Edits to a minibinder against a KTSC domain-containing protein

The target is a KTSC domain-containing protein from Alphaproteobacteria, or possibly one domain of it: MPSTSIRKTEYDPDSKTLSVWFVASGKRYEFENVPPDIYAEFRAAFAKGRYFNDHIRNHFRYRLVPTDDR

The starting design is a minibinder of 94 residues: SKAEKRQLRQQLRDDIYMEVGMENPNYQKIYNAASAAVAASSSSSSSSSSDDDDEAADRKFNELTLSYLKKNGEEETYKMYKKLQDKNYAILAQ

Predicted starting complex, target first:
Amino acid sequence: MPSTSIRKTEYDPDSKTLSVWFVASGKRYEFENVPPDIYAEFRAAFAKGRYFNDHIRNHFRYRLVPTDDR
Amino acid sequence: SKAEKRQLRQQLRDDIYMEVGMENPNYQKIYNAASAAVAASSSSSSSSSSDDDDEAADRKFNELTLSYLKKNGEEETYKMYKKLQDKNYAILAQ
């Protein structure tokens, strides 16, 4: 029942930045200007992958975050 | 249960799309093509299906997706999808 592709998420309500770490790629993506209501709905969603695909992935500017400084 | 397994199959498919779609913008076209091909090959009953029918549709979807990825030269995406598919099959086998 859980999402097997999300390793973890973090949300900063001050900057409205949502970070998502993916399991298979090991990559972290930052989504910008994500309203707190969207984050709350995402956290509460039963089918997180579907919610993400419908409401987040193509709706907010995002960037790939380097894993660490080298 | 069978109903829970059907729901799980959909969730796992959505989870693959979530991760693969971030890595490859072209995946949406492949996903849509595979989904349409499976829908077109269904006989007619969408409201009443057994777990065996659901499993067969899922396998066909995965096989078509891998085939389309290979034909489009999406080698890294193919490898990622295969890895995720194997994990999903293991979950579904429980």
């Amino acid at each position: 029942m859980p999402s097997t592709s999300i390793r973890k998420t973090e949300y900063d309500p001050d900057s409205k930045t949502l970070s998502v770490w993916f399991v298979a790629s090991g990559k972290r993506y930052e989504f910008e200007n994500v309203p707190p209501d969207i984050y709350a709905e995402f956290r509460a969603a039963f089918a997180k992958g579907r919610y993400f695909n419908d409401h987040i992935r193509n709706h907010f500017r995002y960037r790939l975050v380097p894993t660490d400084d080298r | 249960s069978k109903a829970e397994k059907r729901q799980l199959r959909q969730q796992l498919r959505d989870d693959i799309y979530m991760e693969v779609g971030m890595e490859n913008p072209n995946y949406q076209k492949i996903y849509n093509a595979a989904s349409a091909a499976v829908a077109a090959s269904s006989s007619s009953s969408s409201s009443s299906s057994s777990d065996d029918d659901d499993e067969a549709a899922d396998r066909k979807f995965n096989e078509l997706t891998l085939s389309y990825l290979k034909k489009n030269g999406e080698e890294e995406t193919y490898k990622m999808y295969k890895k995720l598919q194997d994990k999903n099959y293991a979950i579904l086998a429980q």

All structures and outcomes here are computed rather than measured, with changes in binding reflecting how a prediction model rates each variant's interface.

1. We begin with E23->M + L84->V, which is predicted to be harmless but brings no gain. In binder helix 1, E23 loses its salt bridge to target K27 and its hydrogen bond to target Y29. In helix 4, the shorter valine hardly reaches target A24, but binder M80 settles against target A24 and S25, perhaps compensating. The starting design remains the incumbent.

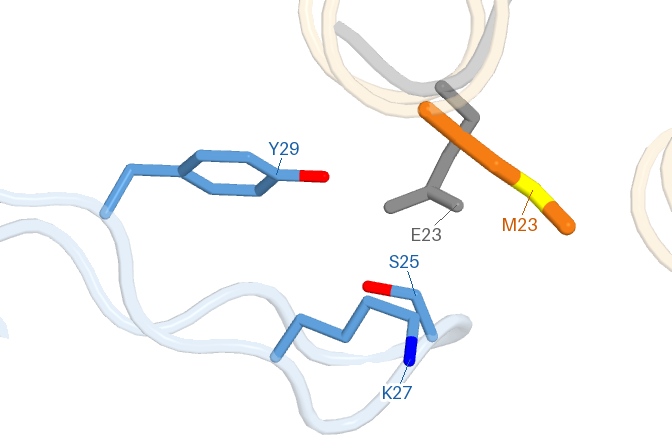
E23->M is shown with the old side chain in gray, the new one in orange, and target S25, K27 and Y29 in blue. Only one of the repeated predictions is pictured each time, with dashes for its possible hydrogen bonds; the discussion ignores those that don't recur across predictions.

2. With M18->A + G21->Q, both in helix 1, the modelled interface improves. The methionine lies against target I6, F22, G49 and F52; alanine keeps only F52, but its backbone hydrogen-bonds to target N53. Glutamine rests on target R57, which glycine only grazes. Binder D15 gains a hydrogen bond to the target G49 backbone, while binder Y17 loses its bond to R57. A smaller residue at 18 may let the helix sit closer, though neither edit is tested alone. Both enter the incumbent.

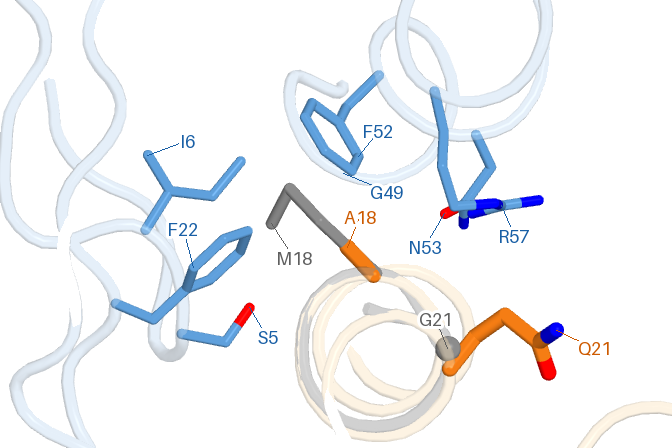
M18->A + G21->Q appears among target S5, I6, F22, G49, F52, N53 and R57.

3. D14->I + D15->Y + K87->W is predicted to be severely damaging, and the model cannot place the binder with confidence. In the incumbent, D14 forms a salt bridge with target R50, D15 hydrogen-bonds to target T4 and G49, and K87 merely brushes target V23. Losing the small, charged aspartates is a plausible cause, as is the added bulk.

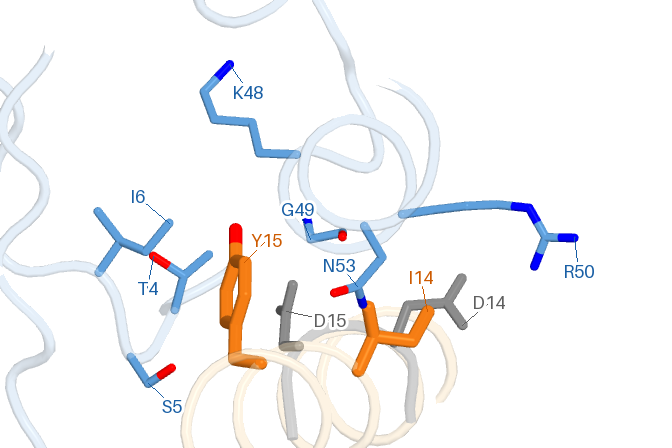
D14->I + D15->Y is drawn with target T4, S5, I6, K48, G49, R50 and N53.

4. D14->S + N88->S comes out behind in the prediction. Serine 14 still touches target R50 and keeps the backbone hydrogen bond to target N53, but has no charge for the salt bridge. In helix 4, serine 88 loses the asparagine's hydrogen bond to target T4. Either polar loss could account for the decline.

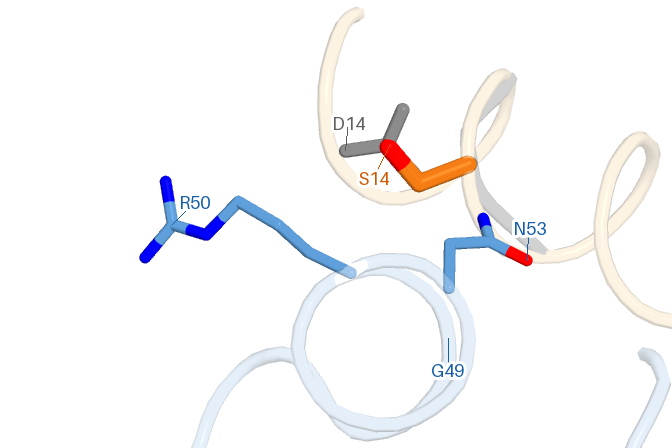
D14->S sits beside target G49, R50 and N53.

5. E19->D + L84->R is far inferior by the score. Binder E19, in helix 1, hydrogen-bonds to the backbone of target A24 and S25 and to the S25 side chain. Aspartate has the same charge but is a carbon shorter, and makes none of these bonds, suggesting that reach matters at this loop. Arginine 84 leaves target A24 to bond with target T4, while binder D15 loses its bonds to target S5 and G49.

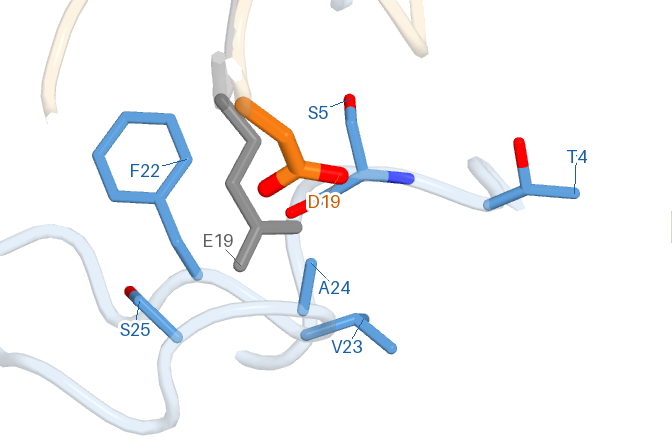
E19->D is shown with target T4, S5, F22, V23, A24 and S25.

6. Under Q11->L + A18->M, the modelled interface deteriorates. Leucine 11, in helix 1, adds target A47 to the existing contact with target F46. Methionine 18 recovers its old hydrophobic contacts but gives up the backbone bond to target N53, and binder N88 loses its bond to target T4. Extra packing need not help, and the result fits a preference for a small residue at 18, although the leucine may share the blame.

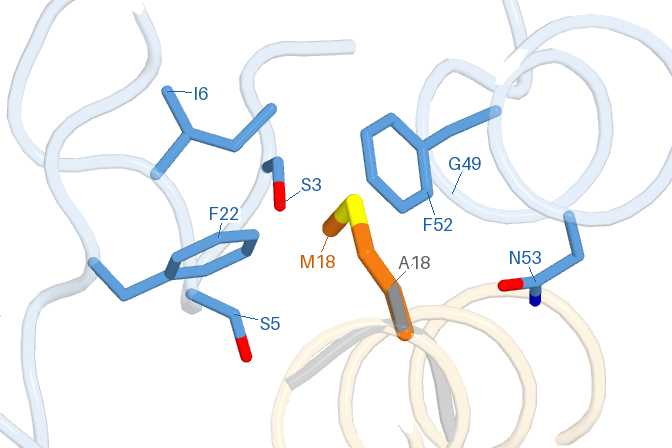
A18->M appears among target S3, S5, I6, F22, G49, F52 and N53.

7. Q11->K + E19->S + K87->A is predicted to be harmful. Serine 19 only skims target S5 and F22, and the glutamate's hydrogen bonds to target A24 and S25 disappear. Lysine 11 reaches target A47 as well as F46, and alanine 87 drops a faint contact with target V23. The lost bonds at 19 seem the likeliest explanation.

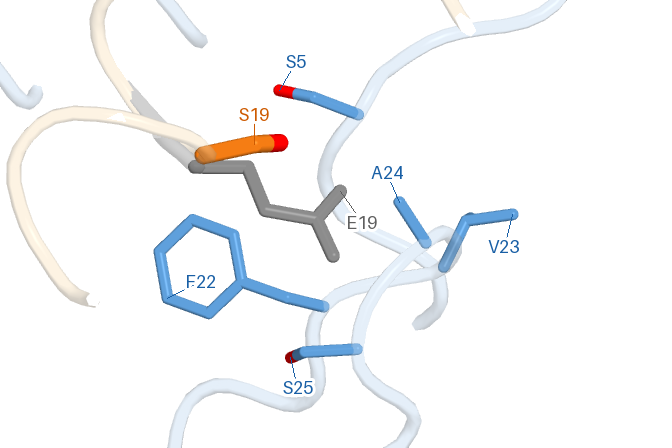
E19->S is drawn with target S5, F22, V23, A24 and S25.

8. Y17->H + Q21->E, both in helix 1, is inferior by the score. The tyrosine lies against target N53 and R57, whereas the smaller histidine meets only N53. Glutamate 21 stays on R57 and adds a salt bridge, yet the variant still loses ground. The missing tyrosine contact may outweigh the new charge pair, and binder D15 also loses its bond to target G49.

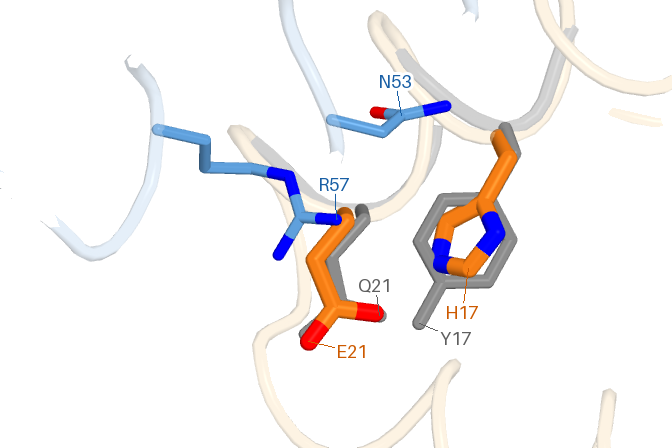
Y17->H + Q21->E sits beside target N53 and R57.

9. A18->R + E19->D + K83->V comes out far behind in the prediction. No reliable placement emerges, so we can reason only from the old contacts. A long, charged arginine replaces the alanine facing target F52, and the glutamate that holds the target's A24 and S25 loop is shortened. Both look more disruptive than replacing K83 in helix 4, which scarcely meets target A24.

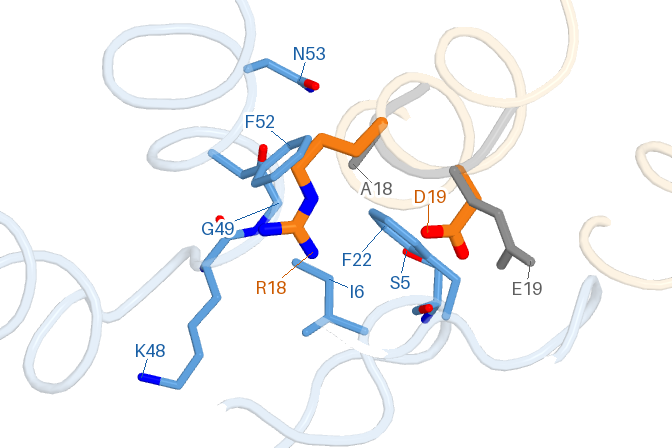
A18->R + E19->D is laid onto the earlier design's pose, with target S5, I6, F22, K48, G49, F52 and N53.

10. D14->E + E19->Q is predicted to be damaging. Glutamate 14 preserves the aspartate's contacts, including the salt bridge to target R50. Glutamine 19 keeps part of the loop network but loses contact with target S5 and the bond to the target S25 backbone. Binder E23 also trades its hydrogen bond to target Y29 for one to S25. The loop may prefer a carboxylate, whose oxygens both accept hydrogen bonds, over an amide of similar length.

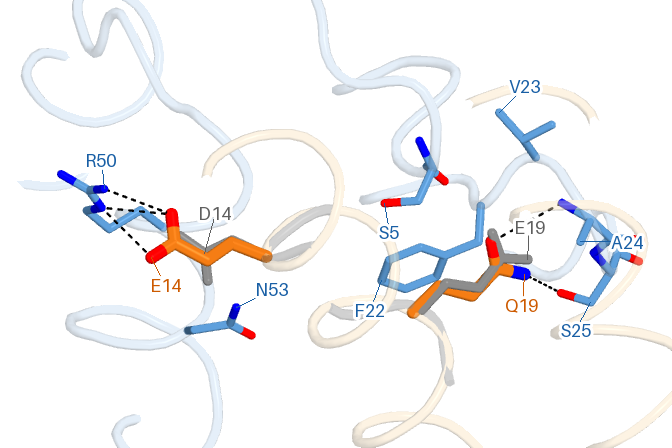
D14->E + E19->Q is shown with target S5, F22, V23, A24, S25, R50 and N53.

11. With D14->Y + M22->I, the modelled interface deteriorates. Binder M22, in helix 1, fits into a largely aromatic pocket of target F22, Y29, F31, F52, R57 and Y62. The shorter, branched isoleucine loses F31, F52 and R57. Tyrosine 14 touches target G49 and exchanges the salt bridge with target R50 for a hydrogen bond. Poorer pocket filling and the lost charge may both contribute.

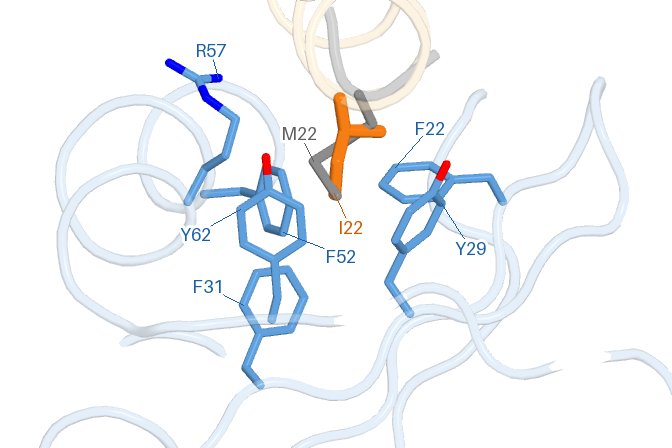
M22->I appears among target F22, Y29, F31, F52, R57 and Y62.

12. L12->I + Y17->L + M22->L, all in helix 1, is predicted to be very harmful. Position 12 loses a slight touch on target T4, position 17 keeps target N53 but loses R57, and binder N88 no longer bonds to T4. Leucine 22, however, retains all the methionine's partners and adds a backbone hydrogen bond to target Y62. The contacts do not readily explain so large a drop.

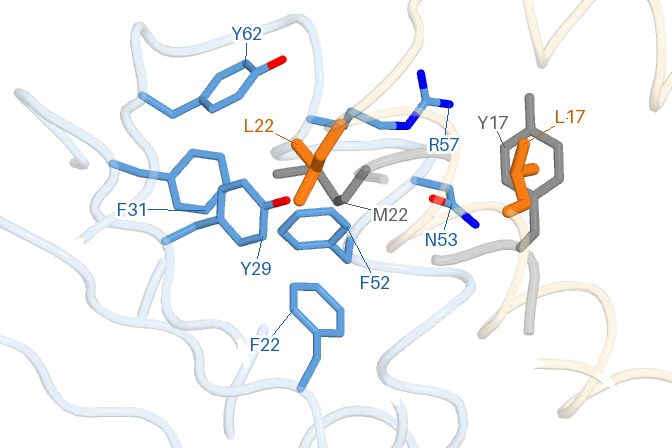
Y17->L + M22->L is drawn with target F22, Y29, F31, F52, N53, R57 and Y62.

13. Q11->A + E23->D is superior by the score. Alanine 11 leaves target F46 and just grazes A47. Aspartate 23 keeps the salt bridge to target K27 without the hydrogen bond to target Y29, and binder A18 loses its backbone bond to target N53. Meanwhile M80, L84 and K87 of helix 4 gain packing against target S25, S5 and V23, respectively. Trimming helix 1 may let helix 4 settle closer. This variant becomes the incumbent.

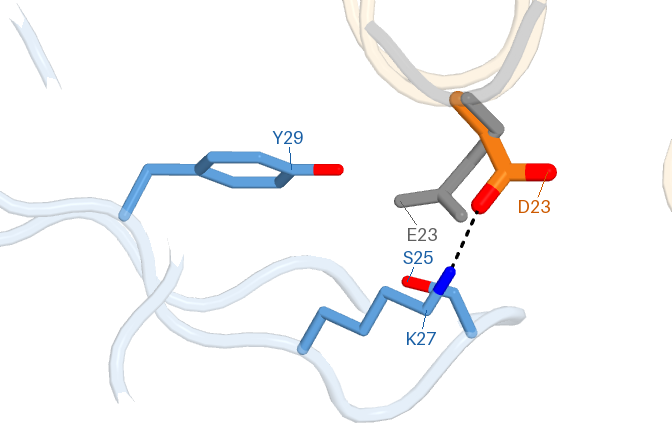
E23->D sits beside target S25, K27 and Y29.

14. Y17->Q + D54->A comes out behind in the prediction. Glutamine 17 holds on to target N53 but loses R57, as histidine and leucine do, which suggests that the broad tyrosine ring suits this surface. Binder position 54, in helix 3, has no lasting target contact before or after, though an effect on the binder's own fold cannot be excluded.

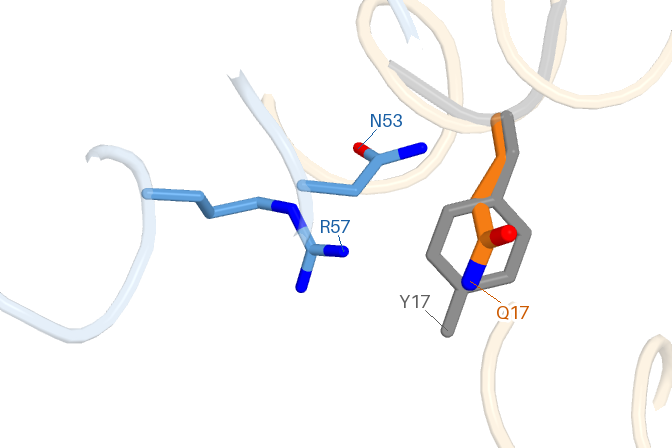
Y17->Q is shown with target N53 and R57.

15. K5->R + S45->G + K87->L is predicted to be advantageous. Binder position 5, in helix 1, and position 45, in a loop, make no consistent contact with the target in either form. At 87, lysine's packing against target V23 gives way to light touches of leucine on target T4 and V23. These contacts do not explain the gain. All three edits pass into the incumbent.

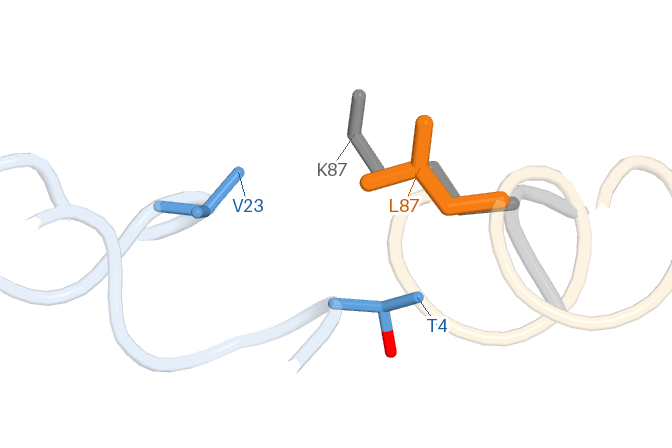
K87->L appears with target T4 and V23.

16. L12->A + D14->Q + D15->I is far inferior by the score, and the binder's position becomes uncertain. In the incumbent, L12 brushes target T4, D14 rests on target R50, and D15 hydrogen-bonds to target S3 and the backbone of target T4 and G49. An isoleucine side chain cannot make such bonds, so position 15 is the leading suspect, although it never changes without position 14.

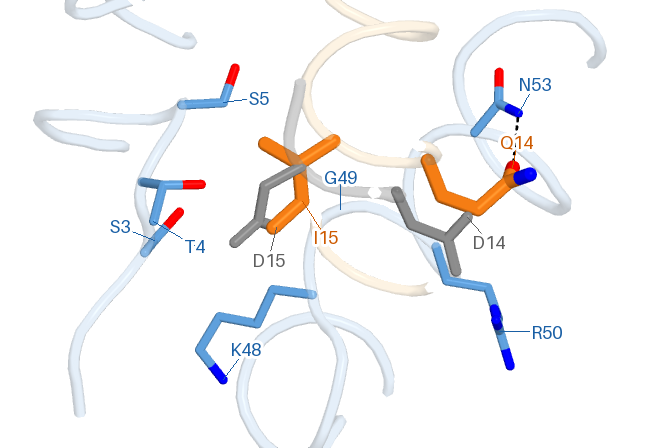
D14->Q + D15->I is drawn with target S3, T4, S5, K48, G49, R50 and N53.

The best design overall is variant 15, which carries K5->R + Q11->A + M18->A + G21->Q + E23->D + S45->G + K87->L. It comes out far ahead of the start in the prediction, with a confidently modelled interface.

Its sequence is: SKAERRQLRQALRDDIYAEVQMDNPNYQKIYNAASAAVAASSSSGSSSSSDDDDEAADRKFNELTLSYLKKNGEEETYKMYKKLQDLNYAILAQ

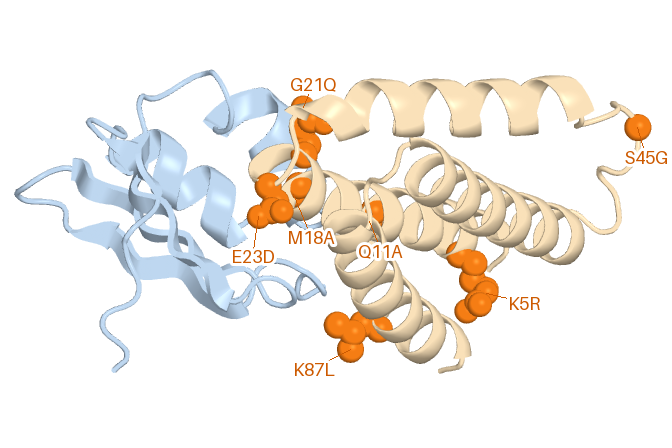
The whole final complex has the target in pale blue and the binder in pale orange, with side chains that differ from the start as orange spheres.

What does this target want from a binder? Since every variant combines edits, the preferences at single positions are inferences. The predictions favor an interface carried by binder helix 1, with acidic side chains facing the target's loops: D14 beside target R50, D15 bonding to target S3, T4 and G49, and E19 reaching target A24 and S25. They also favor a flexible methionine at 22 in the aromatic pocket, a small alanine at 18 against target F52, and tyrosine 17 with glutamine 21 over target N53 and R57. Alanine suffices at 11, and aspartate at 23 pairs with target K27, though that charge appears dispensable in the starting design. Binder helix 4 lends support, with M80, K83 and L84 around target A24 and S25, and N88 and I91 on target T4.

The predictions argue against shortening or neutralizing binder E19, replacing the aspartates at 14 and 15 with uncharged residues, putting bulk at 18, shrinking the tyrosine at 17, or using a branched side chain at 22. They favor side chains of suitable length and chemistry over those that simply add contacts.